A helical surface that mixes acidic side chains with exposed hydrophobic ones poses a double problem: a binder must cover the greasy patches without burying charges unpaired. Here a nanobody faced such a site on a bacterial YopX protein domain-containing protein. All structures and binding changes came from a computational model's assessment of predicted interfaces, not from measurement.

Target sequence: MTIRYFRRVEERINESAWLIEQKNTVTEYDEDADVGFIGGRIQFKDGSVFHFKEILIGEKRHYRFHYMDGENNLISRWDTAPHHKELKTFPYHVHLADAVKECESVTLIGILDKIETIVIDRLEDLS

Starting nanobody: QLQLVESGGGLVQAGGSMRLSCAASGTLDIKAMGWHRQAPGKQRELVARIAKGYPYYDDSVKGRFTISRDNTKNTVYLQMNSLKVEDTAVYYCAALVLKSNGDNPLTEYWGQGTQVTVSS

A model of the two together, with the target as the first chain:
């Protein structure tokens, strides 16, 4: 399951290759411990940057997804950080530029889908 | 719903040229249009894609193929020059459409495919 998931993520990133300026991804899986890691950095052709890290420990997920514009201003961040235990969606939440809001759990593939839309619209405006 | 009407294709000698066309009909928000191809025994691959005026080409076709889009007609064109035998494939028109029903993902719509055969 973990290796199939990492393969799906890498395939999804390759589907966006037409919008990508540079990328670096790393995957690791310890089969004996059932611990997986996928992380990377993607720079898109509109200048925006996506950093991601996701750790799979059995059935539990821990992640930090961080999307910035070309001037390094935060657009959105999604993580499982414990410092927002008061939210009903704890540990799942999203950081907007001026607020932390409750959100349902997100997937890395779902975030890549949202970013693709943003990048396409941004490139249409520049053209 | 979106319908993609493909035209062009056929048999051409190596070194020759061919032009493919694809017209989209419907009222959906089309963000990009392009072409994929599938050679016998291979997986379908992206050949070229264009958002409004921003083109992308696979490395294997750069400098030989030119994609263009007439946004007023929702029509995409693929001009294929200096054709090689390895360009032989079924070419599929594809459109990336923004759906408005909830999670806002891009969805691909596909044409029926057009055979392009390059003979040596």
């Amino acid at each position: 399951m973990t290796i199939r998931y990492f393969r799906r993520v890498e395939e999804r990133i390759n589907e966006s290759a037409w919008l990508i300026e540079q990328k670096n991804t790393v995957t690791e899986y310890d089969e004996d411990a059932d611990v997986g890691f996928i992380g990377g950095r993607i720079q898109f052709k509109d200048g925006s940057v996506f950093h991601f890290k996701e750790i799979l420990i059995g059935e539990k997920r821990h992640y930090r997804f961080h999307y910035m514009d070309g001037e390094n201003n935060l657009i959105s961040r999604w993580d499982t950080a414990p410092h927002h235990k008061e939210l009903k969606t704890f540990p799942y939440h999203v950081h907007l530029a001026d607020a932390v809001k409750e959100c349902e759990s997100v997937t890395l593939i779902g975030i890549l889908d949202k970013i693709e839309t943003i990048v396409i619209d941004r490139l249409e405006d520049l053209s | 719903q979106l319908q993609l009407v493909e035209s062009g294709g056929g048999l051409v000698q190596a070194g020759g040229s061919m032009r493919l066309s694809c017209a989209a009909s419907g009222t959906l928000d089309i963000k990009a249009m392009g072409w994929h191809r599938q050679a016998p025994g291979k997986q379908r691959e992206l050949v070229a894609r264009i958002a409004k005026g921003y083109p992308y080409y696979d490395d294997s076709v750069k400098g030989r193929f030119t994609i263009s889009r007439d946004n007023t007609k929702n029509t995409v064109y693929l001009q294929m020059n200096s054709l090689k035998v390895e360009d032989t494939a079924v070419y599929y028109c594809a459109a990336l459409v923004l759906k408005s029903n909830g999670d806002n993902p891009l969805t691909e719509y596909w044409g029926q495919g057009t055979q392009v055969t390059v003979s040596s």

Numbering runs sequentially along each chain, not by an antibody scheme, and residues are the nanobody's unless marked as the target's. Each round began from the best design so far, the parent sequence.

## Round 1

Leu96 to Ile and Leu98 to Val altered CDR3, the third binding loop. Leu96 had grazed target Trp18, Glu116 and Ile120, and Leu98 target Thr117. The pair was predicted to be very harmful. No reliable pose emerged, and such light contacts did not explain the loss.

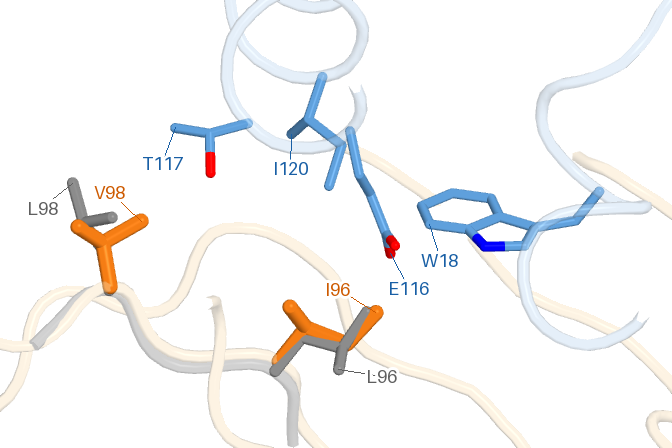
Leu96 to Ile and Leu98 to Val (old side chains gray, new orange) by target Trp18, Glu116, Thr117 and Ile120 (blue). In every panel, a dashed line is a polar contact in that particular model; the text goes by what most predictions agree on, which may be fewer bonds.

## Round 2

Lys31 to Asp reversed a CDR1 charge that paired with target Asp121 beside Ile120, while Tyr56 to Phe changed a CDR2 ring resting on target Trp18. The model judged this very harmful and could not place the nanobody confidently. Facing acid with acid was a plausible cause, though the lost hydroxyl may also have mattered.

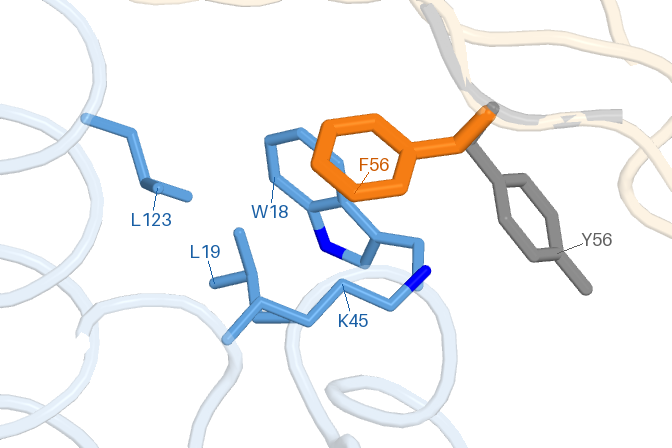
Tyr56 to Phe, overlaid on the earlier pose, with target Trp18, Leu19, Lys45 and Leu123.

## Round 3

Tyr56 to Trp, Leu96 to Met, Asp103 to Trp and Leu106 to Met came together. Tyr56 and Leu96 had bordered target Trp18, Asp103 lacked a steady partner, and Leu106 lay against target Glu116 and Thr117. The set was predicted to be very harmful. Bulkier rings might have crowded the interface, but there was no dependable pose to check.

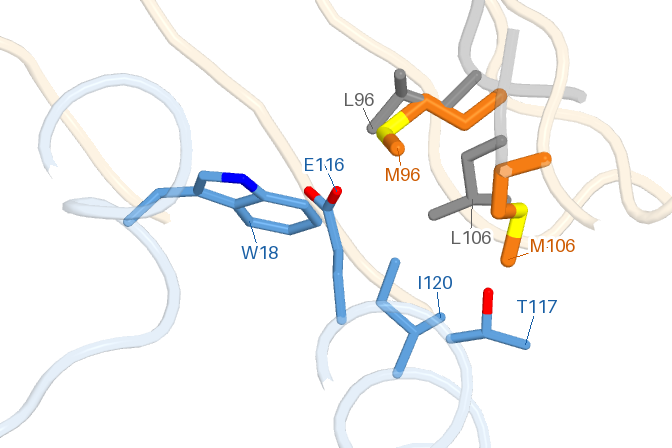
Leu106 to Met and Leu96 to Met, with target Trp18, Glu116, Thr117 and Ile120.

## Round 4

Asp103 to Glu lengthened an unpaired acid, and Leu106 to Gln made the side chain on target Glu116 and Thr117 polar. This scored as very harmful, leaving the pose uncertain. Glutamine perhaps could not replace leucine's hydrophobic packing.

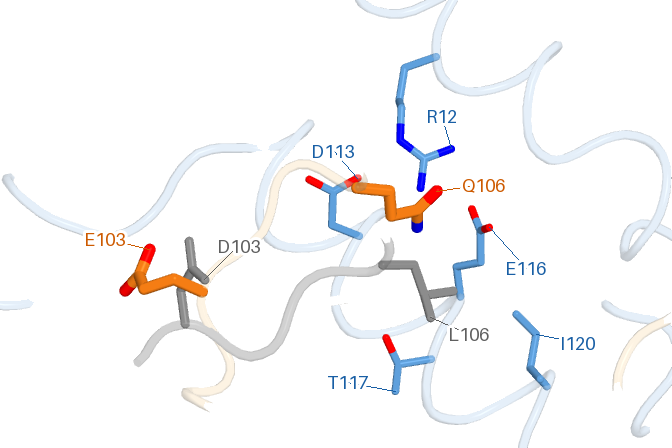
Leu106 to Gln and Asp103 to Glu, with target Asp113, Glu116 and Thr117.

## Round 5

Asp103 to Glu and Asn104 to Tyr changed two CDR3 residues without lasting target contacts. The pair was predicted to be helpful and entered the parent sequence. Glu103 stayed free, while Tyr104 settled against target Asp113, Lys114 and Thr117. Its broad ring plausibly added packing, although neither mutation was tested alone.

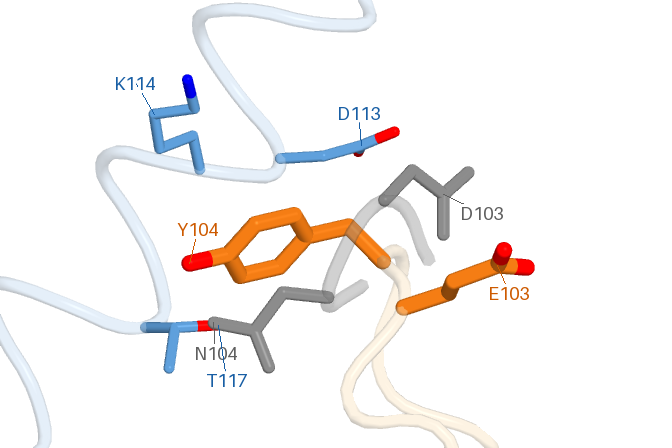
Asn104 to Tyr and Asp103 to Glu, with target Asp113, Lys114 and Thr117.

## Round 6

In CDR2, Lys52 to Arg replaced a residue leaning on target Glu124, and Gly53 to Arg one with no steady partner. Predicted to be helpful, both were kept.

Arg52 formed a salt bridge with target Glu124, both arginine backbones hydrogen-bonded to that residue, and Arg53 reached the backbone of target Ser127. Extra positive charge probably suited this acidic helix end. The pose also shifted, adding backbone bonds from Tyr54 to target Glu124 and from Leu106 to target Asp113, while Tyr104 left target Lys114 and Thr117.

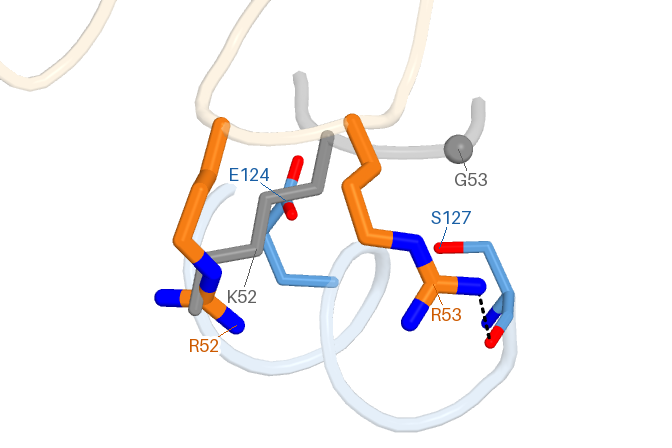
Lys52 to Arg and Gly53 to Arg, with target Glu124 and Ser127.

## Round 7

Ala32 to Ser and Ala51 to Asp changed residues touching target Trp18 and Glu124, respectively. Glu103 to Asp and Tyr104 to Asp changed two that by now bonded to target Thr107. The predicted effect was very harmful.

The nanobody adopted a different pose, with both bonds gone and Asp51 close to target Glu116. Charge repulsion and the missing ring may both have contributed.

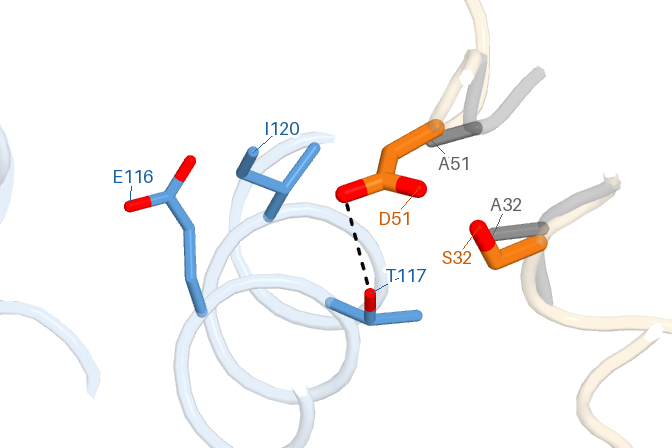
Ala51 to Asp and Ala32 to Ser, with target Glu116, Thr117 and Ile120 and the old binder overlaid on the new pose.

## Round 8

CDR3 received Ser100 to Glu, Asn101 to Asp, Gly102 to Pro and Glu108 to Phe. Only Gly102 had even brushed the target, at its Lys114. The model rated the set helpful, making it the parent sequence.

The Pro102 backbone hydrogen-bonded to target Lys114, while the other three made no stable contact. Proline may have stiffened the loop favorably, but its share was not isolated.

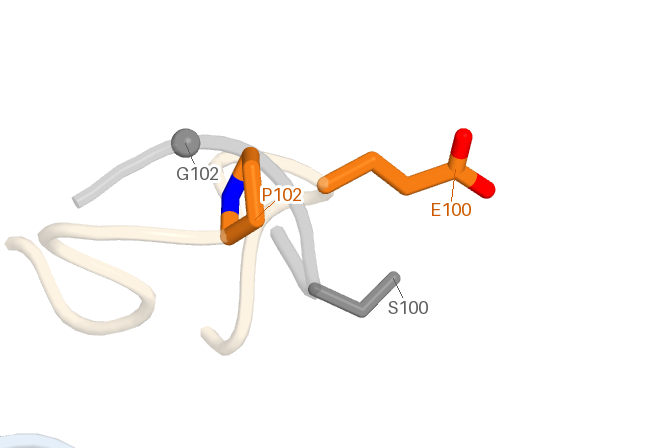
Gly102 to Pro and Ser100 to Glu, with no target residue near enough to draw.

## Round 9

Arg52 to Lys, Asp101 to Asn, Glu103 to Asp and Tyr104 to Asn restored starting residues. Arg52 had paired with target Glu124, Asp101 was free, the Glu103 backbone bonded to target Lys114, and Tyr104 covered target Thr107, Ile109 and Gly110. Reverting was predicted to be harmful.

Lys52 kept the backbone bond but lacked the salt bridge, and positions 103 and 104 disengaged, suggesting that the shorter side chains reached their partners poorly.

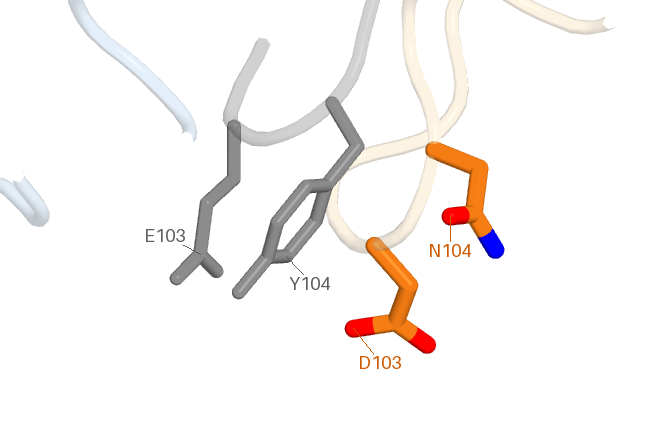
Tyr104 to Asn and Glu103 to Asp, with the old binder overlaid on the new pose and no target residue in range.

## Round 10

Ala32 to Ile, Tyr54 to Arg, Leu98 to His and Leu106 to Pro spanned all three loops. The old residues' target contacts included Trp18, Leu123, Thr117 and Asp113, respectively. In the model, the combination was very harmful.

Arg54 and His98 gained hydrogen bonds, but the pose shifted, moving Arg49 off target Trp18 and near the like-charged target Arg12. Proline has no amide hydrogen, which likely cost position 106 its bond to target Asp113.

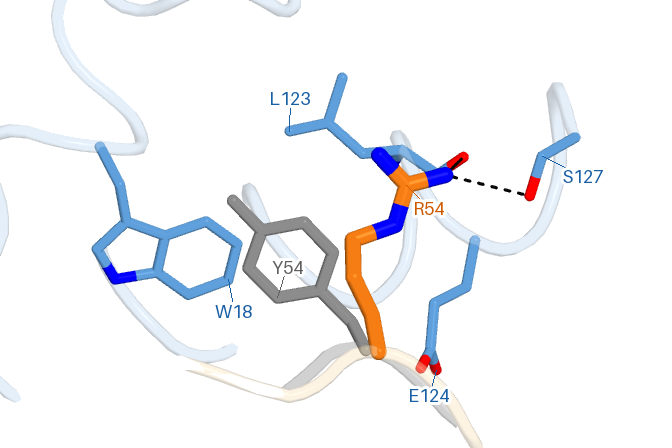
Tyr54 to Arg, with target Trp18, Leu123, Glu124 and Ser127 and the old binder overlaid on the new pose.

## Round 11

Ala51 to Ser and Arg52 to Lys altered contacts with target Glu124, while Pro102 to Gly and Tyr104 to Asn replaced partners of target Lys114 and Thr107. Together they were predicted to be very harmful.

Ser51 gained a hydrogen bond to target Glu124, apparently too little to offset losing the salt bridge, the Pro102 backbone bond and the tyrosine's packing.

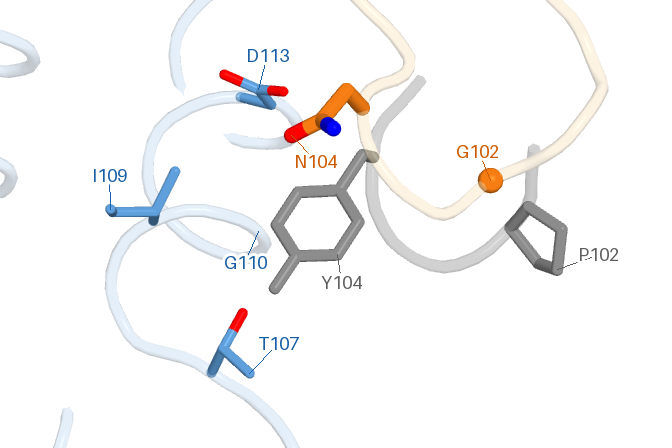
Tyr104 to Asn and Pro102 to Gly, with target Thr107, Ile109, Gly110 and Asp113.

## Round 12

Leu96 to Thr shortened a residue skimming target Trp18, Glu116 and Ile120, and Pro105 to Asn removed a ring seated on target Asp113 and Lys114. The result scored as very harmful.

Asn105 only grazed target Asp113, and Pro102 and Tyr104 lost their hydrogen bonds. A looser CDR3 could explain why the damage spread to neighbors.

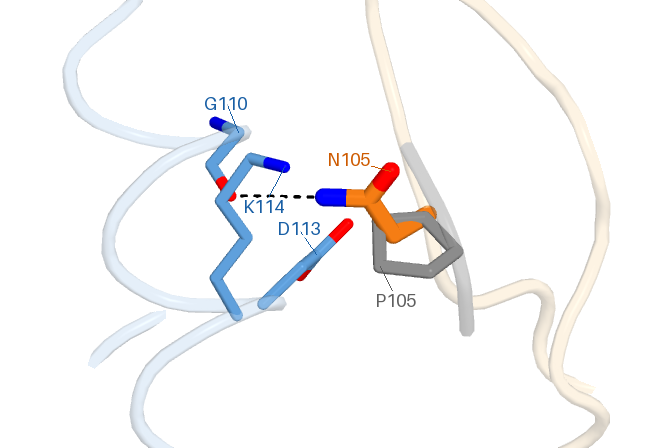
Pro105 to Asn, with target Gly110, Asp113 and Lys114.

## Round 13

Leu98 to Arg and Leu106 to Trp enlarged two residues beside target Thr117, with Leu106 also covering target Asp113 and Glu116. The pair was predicted to be very harmful.

Both new side chains engaged target Asp113, Arg98 through a salt bridge, but the pose moved and Lys31 lost target Ile120 and Asp121. The added bulk probably displaced the nanobody.

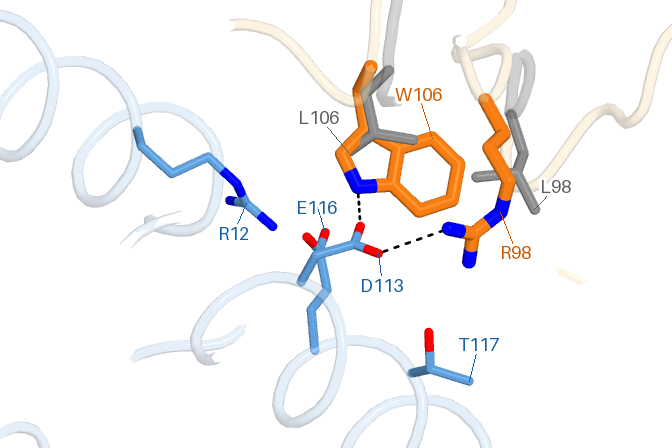
Leu106 to Trp and Leu98 to Arg, with target Arg12, Asp113, Glu116 and Thr117 and the old binder overlaid on the new pose.

## Round 14

Arg53 to Trp and Tyr54 to Val changed residues bonded to target Glu124. They came with Leu96 to Ile, near target Trp18, and Tyr104 to Phe, at target Thr107. The model found the set very harmful.

The backbone bonds to target Glu124 survived, but Val54 missed target Leu123, and Phe104, lacking a hydroxyl, retained only target Ile109. Either loss could have mattered.

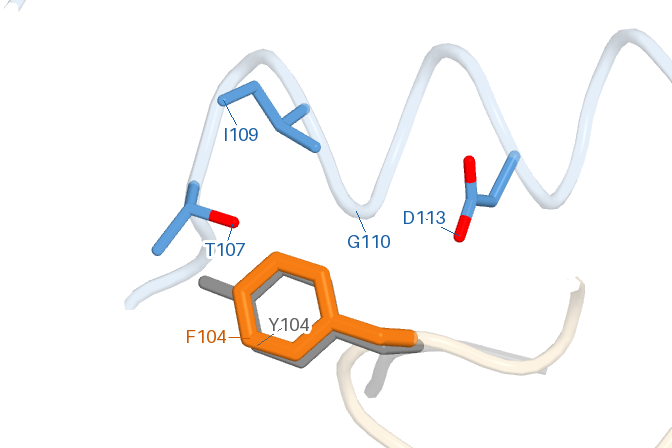
Tyr104 to Phe, with target Thr107, Ile109, Gly110 and Asp113.

## Round 15

Arg53 to Gln, Leu96 to Asn, Pro102 to Glu and Tyr104 to Phe affected contacts with target Glu124, Trp18, Lys114 and Thr107, respectively. This was predicted to be very harmful.

Asn96 gained a hydrogen bond to target Glu116, but Glu102 disengaged, and Phe104 touched target Thr107 without bonding to it. The lost contacts seemingly outweighed the new one.

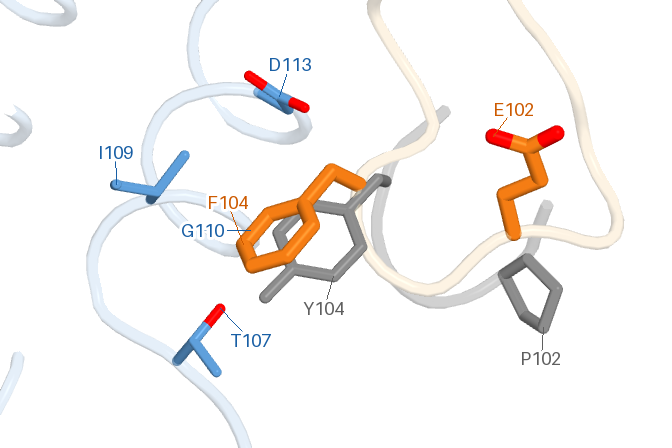
Tyr104 to Phe and Pro102 to Glu, with target Thr107, Ile109, Gly110 and Asp113.

## What the predictions favored

The best design was the round 8 sequence, which also carried the mutations of rounds 5 and 6. It had a confidently modelled interface and was predicted to bind far better than the start.

Final nanobody: QLQLVESGGGLVQAGGSMRLSCAASGTLDIKAMGWHRQAPGKQRELVARIARRYPYYDDSVKGRFTISRDNTKNTVYLQMNSLKVEDTAVYYCAALVLKEDPEYPLTFYWGQGTQVTVSS

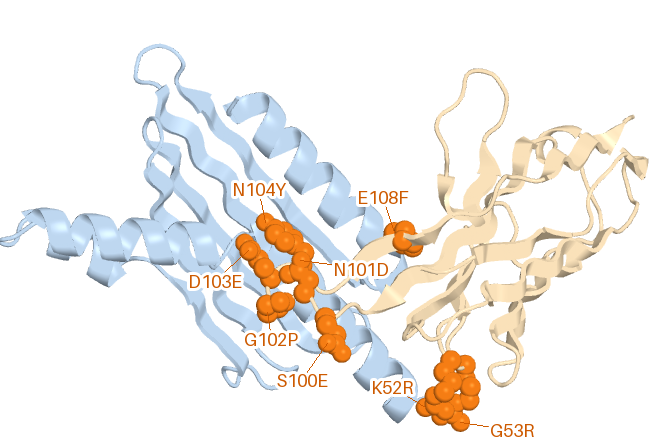
The final complex, with the target pale blue, the nanobody pale orange and mutated side chains as orange spheres.

The predictions favored positive side chains facing target acids: Lys31 at target Asp121, and Arg52, alongside Arg53, at target Glu124. Small Ala32, long Arg49 and aromatic Tyr56 covered target Trp18, while Tyr54 covered target Leu123. In CDR3, they favored a hydroxyl-bearing ring at 104 for target Thr107, Ile109 and Gly110, prolines at 102 and 105 by target Lys114, and leucine at 106 against target Asp113, Glu116 and Thr117.

They argued against acids at 31 or 51, and against replacing Leu96, Leu98 or Leu106, although mutations always came in groups, so each preference remained an inference. They also disfavored gaining a hydrogen bond or salt bridge at the expense of the contacts that anchored these loops.